Biochemist: The target is an mRNA interferase from Actinomycetes: MTRIRTGEVWLALLDPVVGHEQGGRRPVVVVSADGLHSLPIDMAIVVPLTGQDRGLVTQPRITGPATGLRKPSFARPEDTRAIDTARLERHLGTVDDTTLTAIRKVLRYFLDL

The starting antibody Fv, with heavy (HC) and light (LC) chains each numbered sequentially, is: VH: QVQLQQSGPELVRPGASVKMSCKASGYTFTDDSMHWVKQRPGQALEWIGMILPYMGRVTLNQKFRGKATLNVDKSSNTAYMQLSSLTSEDSAVYYCARDDGGAFYWGQGTTLTVSS VL: DIQMTQSPASLSASVGETVTITCRASENIDDSVTWYQQKQGKSPQLLVYNADLLEEGVPSRFSGSGSGTQFSLKINSLQPEDFGGYFCQHLYSAPLTFGGGTKLEVK

Here is the predicted structure of the unmutated complex.
């Protein structure tokens, strides 16, 4: 596995899930710091994406010229999770700094940081 | 250009095993999952399973556990499927398919005939 | 497991007609559906991915639609080369499953 970096977009296998957790094979944004990725624990912290535009300020639109996304996509920071990197199937691209900043702002709010 | 070249037709006896190959070219072999699919006349296609070539991780359809074994050789960009304990129910066309995350791109198929 | 129910199983039509083939998923699969054409004795060929995105090189008379559990493939103004088999597939979760297929025959 190529080393994973913050801000990358990957296709991930999110099943099994329970309840309102977003499942299936879908894009995610890596939000964990590269310091985590350098540890020999094979983990990443990711935010799943959805194609549904709910108009929520807590679900930022993904932007950038090199994301690899085929349709408009929105982050779901409320569904942030730690995953084993074996769940990462394919590297798709990278979000821009505006997108990463927007996602981090929502995460700070949700986590009272 | 993406190409998947599968091994030639097989005629085997019941109880035997067979190993099929799928040689990939035109993309980075370790980037995409490789899938195997069974097609019998008059039946829906059946997904057998997939392998992620970089790590060798396999996910099988429960229906094919104990029947199919998936492997890759990264040095030759080749995926393999072995079918064991063959019966007439295993007679089919078997496809490999590259999955780019949105769709399958299929090899030409390998015809397996299991005859008594 | 997610099941894909495809209809009709067979369809007769004339050149120039418009036809629609449907697939219904037993659970929400978002837009994780592909459509393939398969001619007798040949491997499947991709037509539409992500429910409504047309593969490069596929004629614009083909179109896909749907999301969630209901999906359709539409072929406008049928051409002689369009007769053959068609099927859908979901790519949402393992196991990946296929519709039962539609045989499109010339009337």
């Amino acid at each position: 596995m190529t080393r994973i970096r913050t801000g990358e977009v990957w296709l991930a296998l999110l099943d099994p899930v329970v309840g309102h957790e977003q499942g299936g094979r879908r894009p995610v944004v890596v939000v964990s710091a590269d310091g985590l990725h350098s540890l020999p624990i094979d983990m990443a912290i990711v935010v799943p994406l959805t194609g549904q535009d709910r108009g929520l300020v807590t679900q930022p639109r993904i932007t950038g010229p090199a994301t690899g996304l085929r349709k408009p996509s929105f982050a779901r920071p409320e569904d942030t999770r730690a995953i084993d990197t074996a769940r990462l199937e394919r590297h798709l691209g990278t979000v821009d700094d505006t997108t990463l900043t927007a996602i981090r702002k929502v995460l700070r709010y949700f986590l009272d940081l | 250009q993406v190409q998947l070249q599968q091994s030639g037709p097989e005629l085997v006896r019941p109880g035997a095993s067979v190993k099929m190959s799928c040689k990939a070219s035109g993309y980075t072999f370790t980037d995409d999952s490789m899938h195997w699919v069974k097609q019998r006349p008059g039946q829906a296609l059946e997904w057998i399973g997939m392998i992620l070539p970089y790590m060798g991780r396999v996910t099988l359809n429960q229906k094919f556990r104990g029947k199919a074994t998936l492997n890759v050789d990264k040095s030759s960009n080749t995926a393999y499927m072995q079918l064991s304990s063959l019966t007439s129910e295993d007679s089919a066309v078997y496809y490999c398919a590259r999955d780019d995350g949105g769709a399958f791109y299929w090899g030409q198929g390998t015809t397996l005939t299991v005859s008594s | 497991d997610i099941q894909m129910t495809q209809s009709p199983a067979s369809l007769s039509a004339s050149v120039g007609e418009t036809v629609t083939i449907t697939c219904r998923a037993s659970e929400n699969i978002d837009d994780s559906v592909t459509w393939y054409q398969q001619k007798q004795g040949k491997s499947p060929q991709l037509l539409v991915y992500n429910a409504d995105l047309l593969e490069e090189g596929v004629p614009s008379r083909f179109s896909g639609s749907g999301s969630g559990t209901q999906f359709s493939l539409k072929i406008n103004s049928l051409q002689p080369e369009d007769f053959g088999g068609y099927f859908c597939q979901h790519l949402y979760s393992a196991p990946l499953t296929f519709g039962g297929g539609t045989k499109l025959e010339v009337k």

Structural biologist: All structures and binding effects here are predicted by computation rather than measured.

Biochemist: Take HC Y54R + HC G101Y. HC Y54 rests against target M1, and HC G101 grazes target L11, R25 and R70. Is the pair harmful or helpful to the complex?

Structural biologist: Helpful, by prediction, so it becomes the template for further substitutions. HC Y101, in CDR-H3, packs against target L11, P27, R70 and L92 and forms a backbone hydrogen bond with R70. HC R54 only brushes target T2. The ring probably covers a largely hydrophobic patch that glycine leaves bare, though the substitutions are not tested separately.

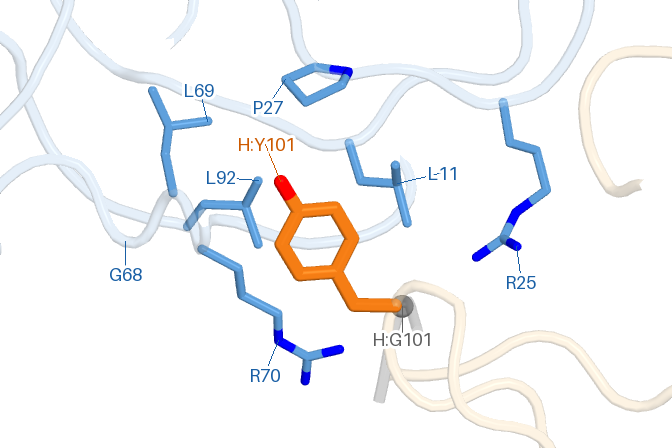
HC G101Y near target L11, P27, R70 and L92, with the old side chain gray, the new one orange and target residues blue. In every panel, a dashed line is a polar contact in that particular model; only those that persist from model to model count as bonds in the text.

Biochemist: Framework residue LC Y49 lies against target R70, and LC S93 skims target D15 and G24. Would LC Y49E + LC S93K leave binding unaffected?

Structural biologist: No, predicted binding drops, and the template stays. LC E49 forms a salt bridge with target R70, while LC K93 remains peripheral. The contacts offer no clear explanation, though a charge pair may not repay the loss of aromatic packing.

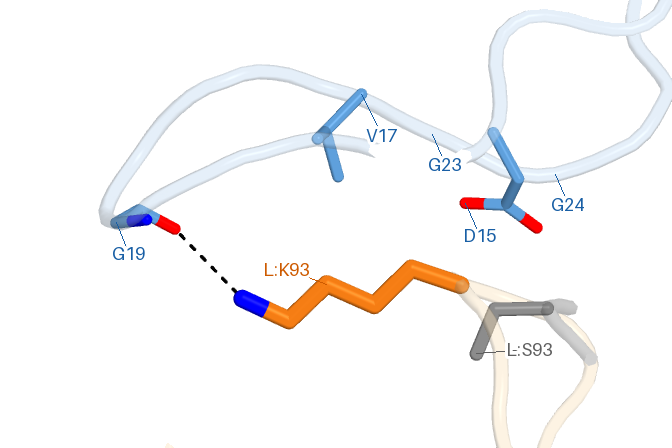
LC S93K near target D15, G23 and G24.

Biochemist: Does HC R54Y + HC M55I + HC Y101W improve affinity? HC R54 grazes target T2, HC M55 packs against target A86, and HC Y101 covers the patch around target L11.

Structural biologist: No, predicted affinity falls sharply, so the variant is dropped. It has no reliable docking arrangement from which to read contacts. Tryptophan may be too bulky, or branched isoleucine may fit poorly, but both are guesses.

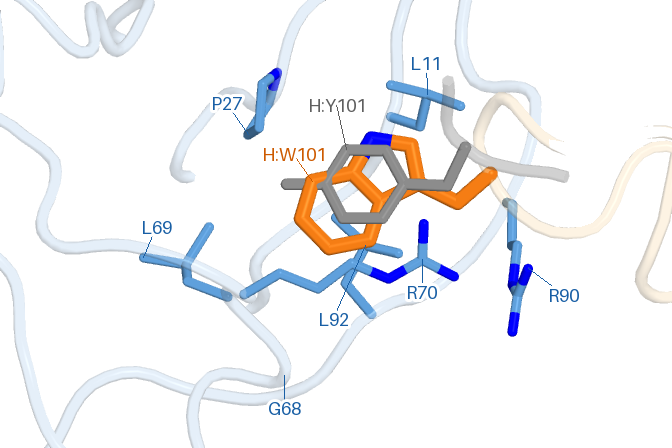
HC Y101W near target L11, P27, R70 and L92.

Biochemist: HC A103 lightly touches target R70, and LC D30 hydrogen-bonds to target T50. Does HC A103I + LC D30E harm or help?

Structural biologist: It is predicted to help and becomes the template. LC E30, in CDR-L1, keeps the bond to target T50 and adds a salt bridge with R26, plausibly through glutamate's longer reach. HC I103 still only grazes target R70, and HC D100 loses its salt bridge to that arginine.

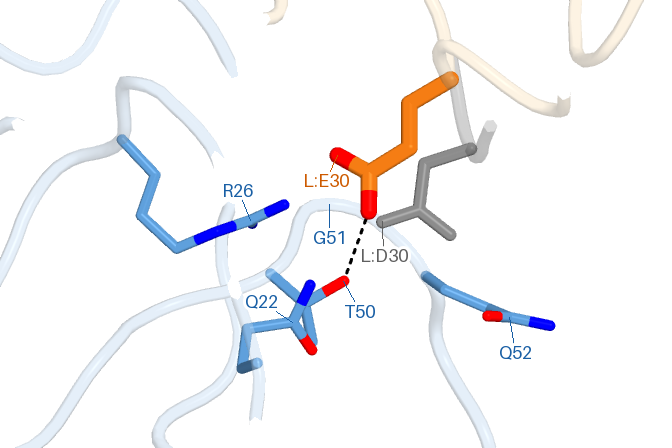
LC D30E near target R26, T50 and G51.

Biochemist: HC S33 just reaches target R25 and E89, and HC R57 brushes target L13 and A86. Is binding unchanged by HC S33E + HC R57F?

Structural biologist: No, computed binding drops steeply, and the template stands. The complex cannot be modelled with confidence. Adding a negative charge and removing a positive one near target E89 could be unfavorable.

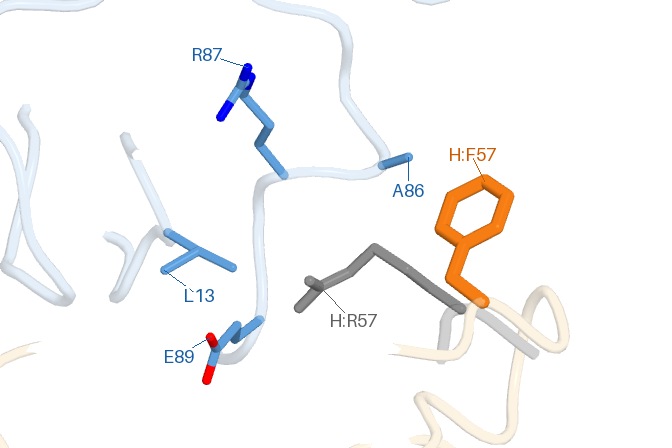
HC R57F, laid onto the earlier design's pose, near target L13, A86, R87 and E89.

Biochemist: Is affinity improved by HC R54N + HC Y101Q + LC L91F? In this template, HC R54 hydrogen-bonds to the backbone of target L88, HC Y101 packs against target L11, R70 and L92, and LC L91 grazes target R25.

Structural biologist: No, modelled affinity is much lower, so none is kept. HC N54 has no lasting contact, presumably being too short. HC Q101 retains tyrosine's partners, although a polar amide may suit the leucines less well, and LC F91 stays marginal. Hydrogen bonds from LC E30 to target T50 and from LC Y92 to target R26 also disappear, so the cause may be spread out.

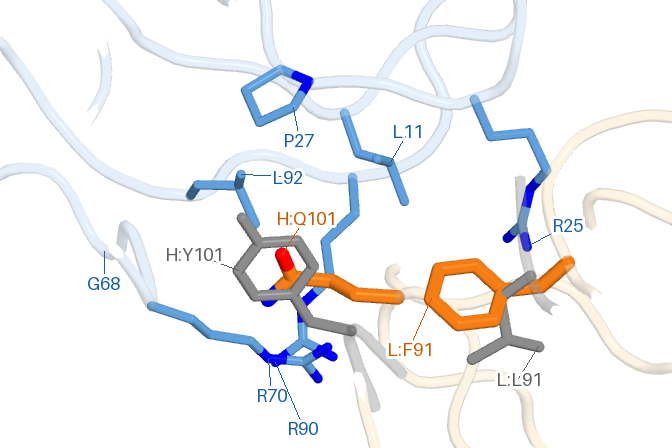
HC Y101Q and LC L91F near target L11, R25, R70 and L92.

Biochemist: HC I103 makes only glancing contact with target R70, as does LC L96 with target R25. Is HC I103P + LC L96P harmful or helpful?

Structural biologist: Harmful in the prediction, so we keep the template. HC P103 still grazes target R70, LC P96 loses touch with the target, and LC E30 loses its bond to target T50. Proline restricts the backbone and may distort these CDR3 loops.

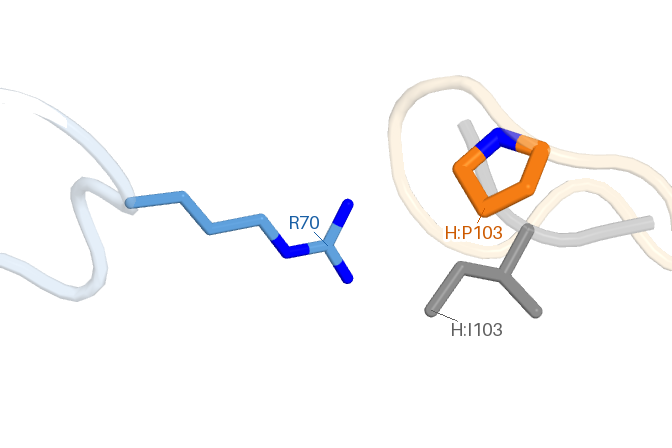
HC I103P beside target R70.

Biochemist: LC N50 has a backbone hydrogen bond with target K71. LC Y92 pairs backbone to backbone with target R25 and hydrogen-bonds to R26. Would LC N50E + LC Y92F leave binding as it is?

Structural biologist: No, binding is expected to rise, and this is the new template. LC E50, in CDR-L2, keeps the bond to target K71 while packing against R70 and forming a salt bridge with it. LC F92 keeps the backbone pairing and settles against target G24, giving up the R26 bond. An acid likely suits this basic loop, and the tyrosine hydroxyl appears dispensable.

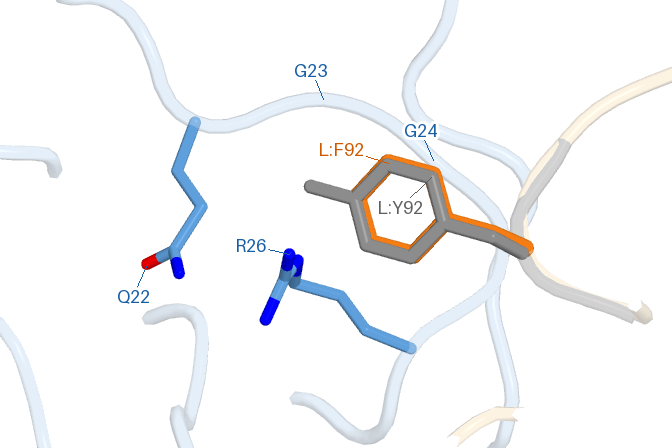
LC Y92F near target Q22, G23, G24 and R26.

Biochemist: Does HC V58I + LC F92W + LC L96F raise affinity? HC V58 has no persistent target contact, LC F92 lies against target G24 and bonds to R25, and LC L96 skims target R25.

Structural biologist: Yes, predicted affinity improves, and all three enter the template. In CDR-L3, LC W92 keeps the backbone pairing and packs against target R26, while LC F96 packs against target R25. Aromatic faces suit arginine's flat, charged group, which may explain the gain. HC I58 makes no steady contact, but nearby HC R54 now bonds to the backbone of target L88 and E89, so credit cannot be assigned.

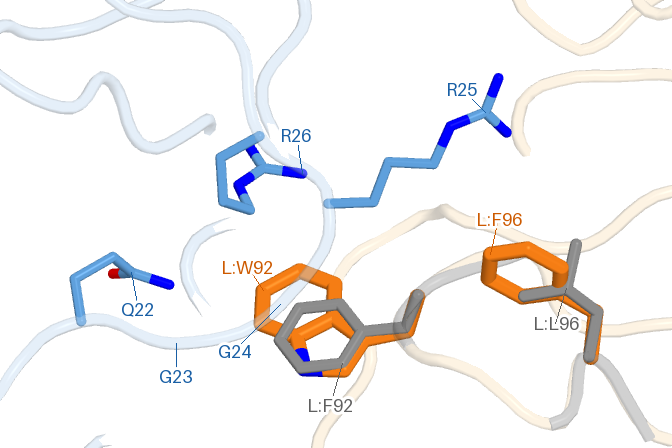
LC F92W and LC L96F near target G24, R25 and R26.

Biochemist: HC M55 rests on target A86, LC E50 engages target R70 and K71, and LC L91 grazes target R25. Does HC M55K + LC E50N + LC L91F hurt or help the complex?

Structural biologist: It is predicted to hurt and is set aside. HC K55 adds a hydrogen bond to target T85, and LC F91 remains peripheral. LC N50 trades the salt bridge with target R70 for a hydrogen bond, and HC R57 loses a salt bridge with target E89. Those lost charge pairs may outweigh the additions.

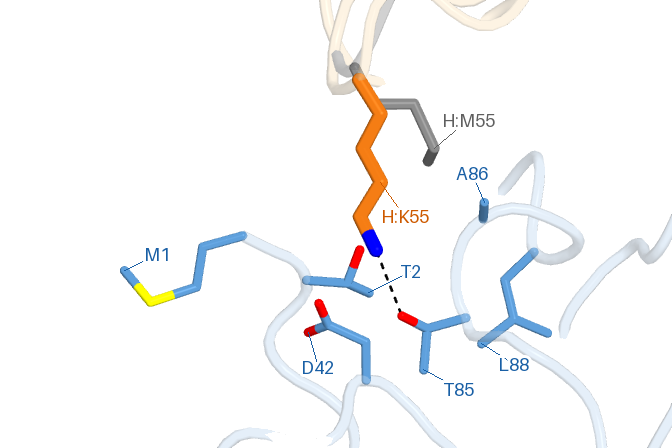
HC M55K near target T85, A86 and L88.

Biochemist: HC Y101 still covers target L11, R70 and L92, and LC E30 now reaches target R26, T50 and G51. Is binding indifferent to HC Y101G + LC E30D?

Structural biologist: No, modelled binding falls a long way, so the template holds. HC G101 keeps only the backbone bond with target R70, and LC D30 only the bond to target T50. These reversions suggest that the ring, the longer acid or both matter considerably.

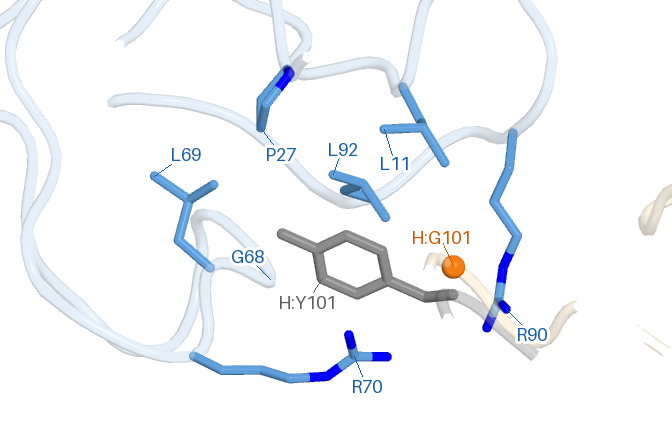
HC Y101G near target L11, P27, R70 and L92.

Biochemist: HC R57 packs against target L13, bonds to the backbone of A86 and R87, and forms a salt bridge with E89. HC D99 pairs with target R25 but sits near the like charge of E89. Does HC R57Y + HC D99S improve affinity?

Structural biologist: No, computed affinity is far lower, and neither is adopted. HC Y57 keeps only the packing against target L13, and HC S99 offers target R25 just a hydrogen bond. Losing the salt bridges and backbone bonds probably costs more than easing the repulsion saves.

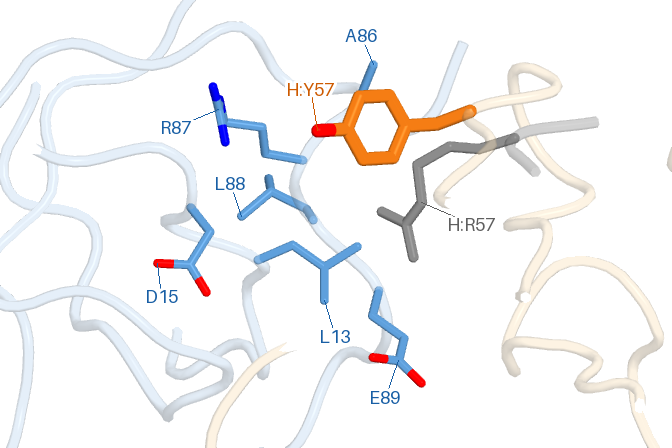
HC R57Y near target L13, A86, R87 and E89.

Biochemist: Is HC S33P + LC S32G + LC L53H harmful or helpful? HC S33 now hydrogen-bonds to target E89, LC S32 brushes target R26, and LC L53 packs against target R70 and K71.

Structural biologist: Very harmful, by prediction, so the template is unchanged. HC P33 touches target E89 without a hydrogen bond, LC G32 loses contact, and LC H53 merely grazes target R70. HC R57 also loses its salt bridge. Proline lacks a hydrogen-bond donor, and histidine may cover the basic side chains' hydrocarbon stems less well than leucine.

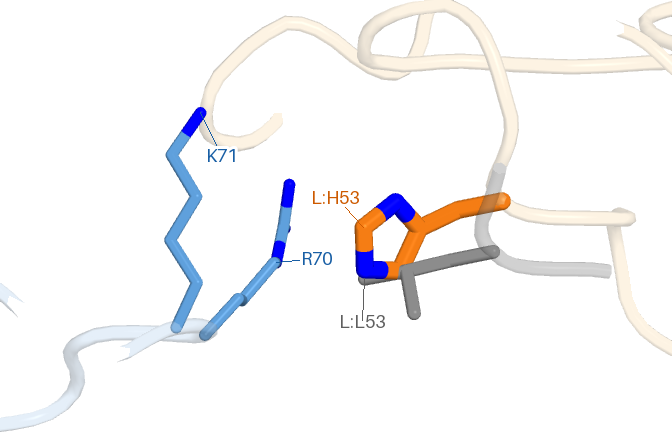
LC L53H beside target R70 and K71.

Biochemist: HC D32 packs against target R90 and forms a salt bridge with it, while HC D99 pairs with target R25. Would HC D32W + HC D99Y leave binding unaffected?

Structural biologist: No, predicted binding drops heavily, and the variant is discarded. No dependable pose emerges. These arginines probably need their acidic partners, and large rings may also crowd the interface.

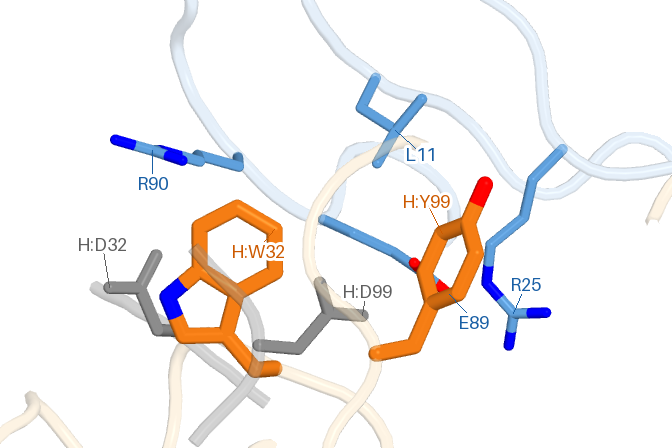
HC D99Y and HC D32W near target R25, E89 and R90.

Biochemist: HC S33 bonds to target E89, HC Y101 covers the patch around target L11, and LC W92 engages target R25 and R26. Does affinity improve with HC S33T + HC Y101Q + LC W92Y?

Structural biologist: No, it is predicted to drop, so the template remains. HC T33 loses the hydrogen bond, and HC Q101 packs against target R70 and L92 but no longer L11. LC Y92 keeps the backbone pairing and trades target R26 for G24 and a hydrogen bond to Q22. Reduced aromatic coverage may contribute, as may the lost bond.

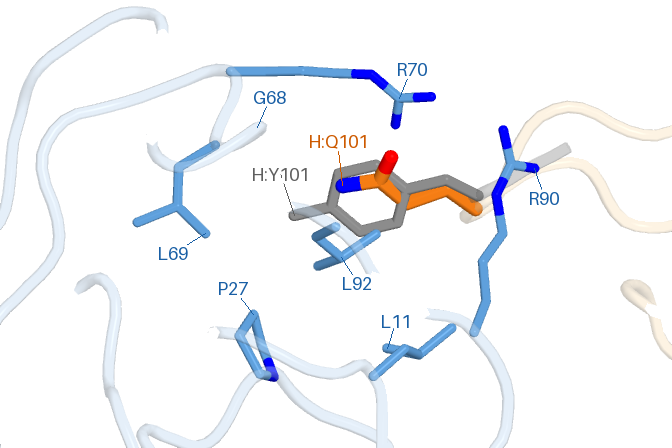
HC Y101Q near target L11, R70 and L92.

Biochemist: Which design comes out best overall?

Structural biologist: The template carrying HC Y54R + V58I + G101Y + A103I and LC D30E + N50E + Y92W + L96F. It is predicted to bind far better than the start, with a confidently modelled interface.

Its sequence is: VH: QVQLQQSGPELVRPGASVKMSCKASGYTFTDDSMHWVKQRPGQALEWIGMILPRMGRITLNQKFRGKATLNVDKSSNTAYMQLSSLTSEDSAVYYCARDDYGIFYWGQGTTLTVSS VL: DIQMTQSPASLSASVGETVTITCRASENIEDSVTWYQQKQGKSPQLLVYEADLLEEGVPSRFSGSGSGTQFSLKINSLQPEDFGGYFCQHLWSAPFTFGGGTKLEVK

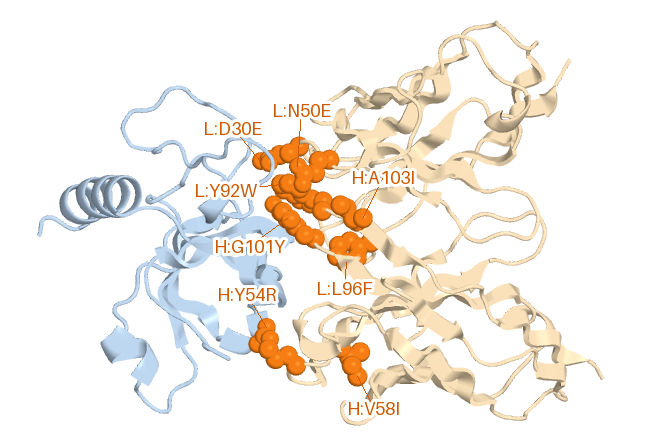
The whole final complex, with the target pale blue, the binder pale orange and side chains that differ from the start as orange spheres.

Biochemist: What does this target want from a binder?

Structural biologist: The predictions favor acids facing its basic residues: HC D32 and D100 at target R90, HC D99 at target R25, LC E30 at target R26, LC E50 at target R70, and LC D31 and D52 at target K71. Around target A86 to E89, they favor hydrogen-bond donors, namely the long HC R54 and R57 and the small HC S33.

They also favor tyrosine at HC 101 over target L11, R70 and L92, aromatic LC W92 and F96 against target R26 and R25, and LC Y49 and L53 packed along target R70.

Because substitutions come in groups, individual effects remain inferences. Still, the predictions argue against replacing tyrosine at HC 101, removing the established charge pairs, placing an acid beside target E89, or putting proline at the loop positions tried. A new salt bridge that sacrifices existing packing may not pay.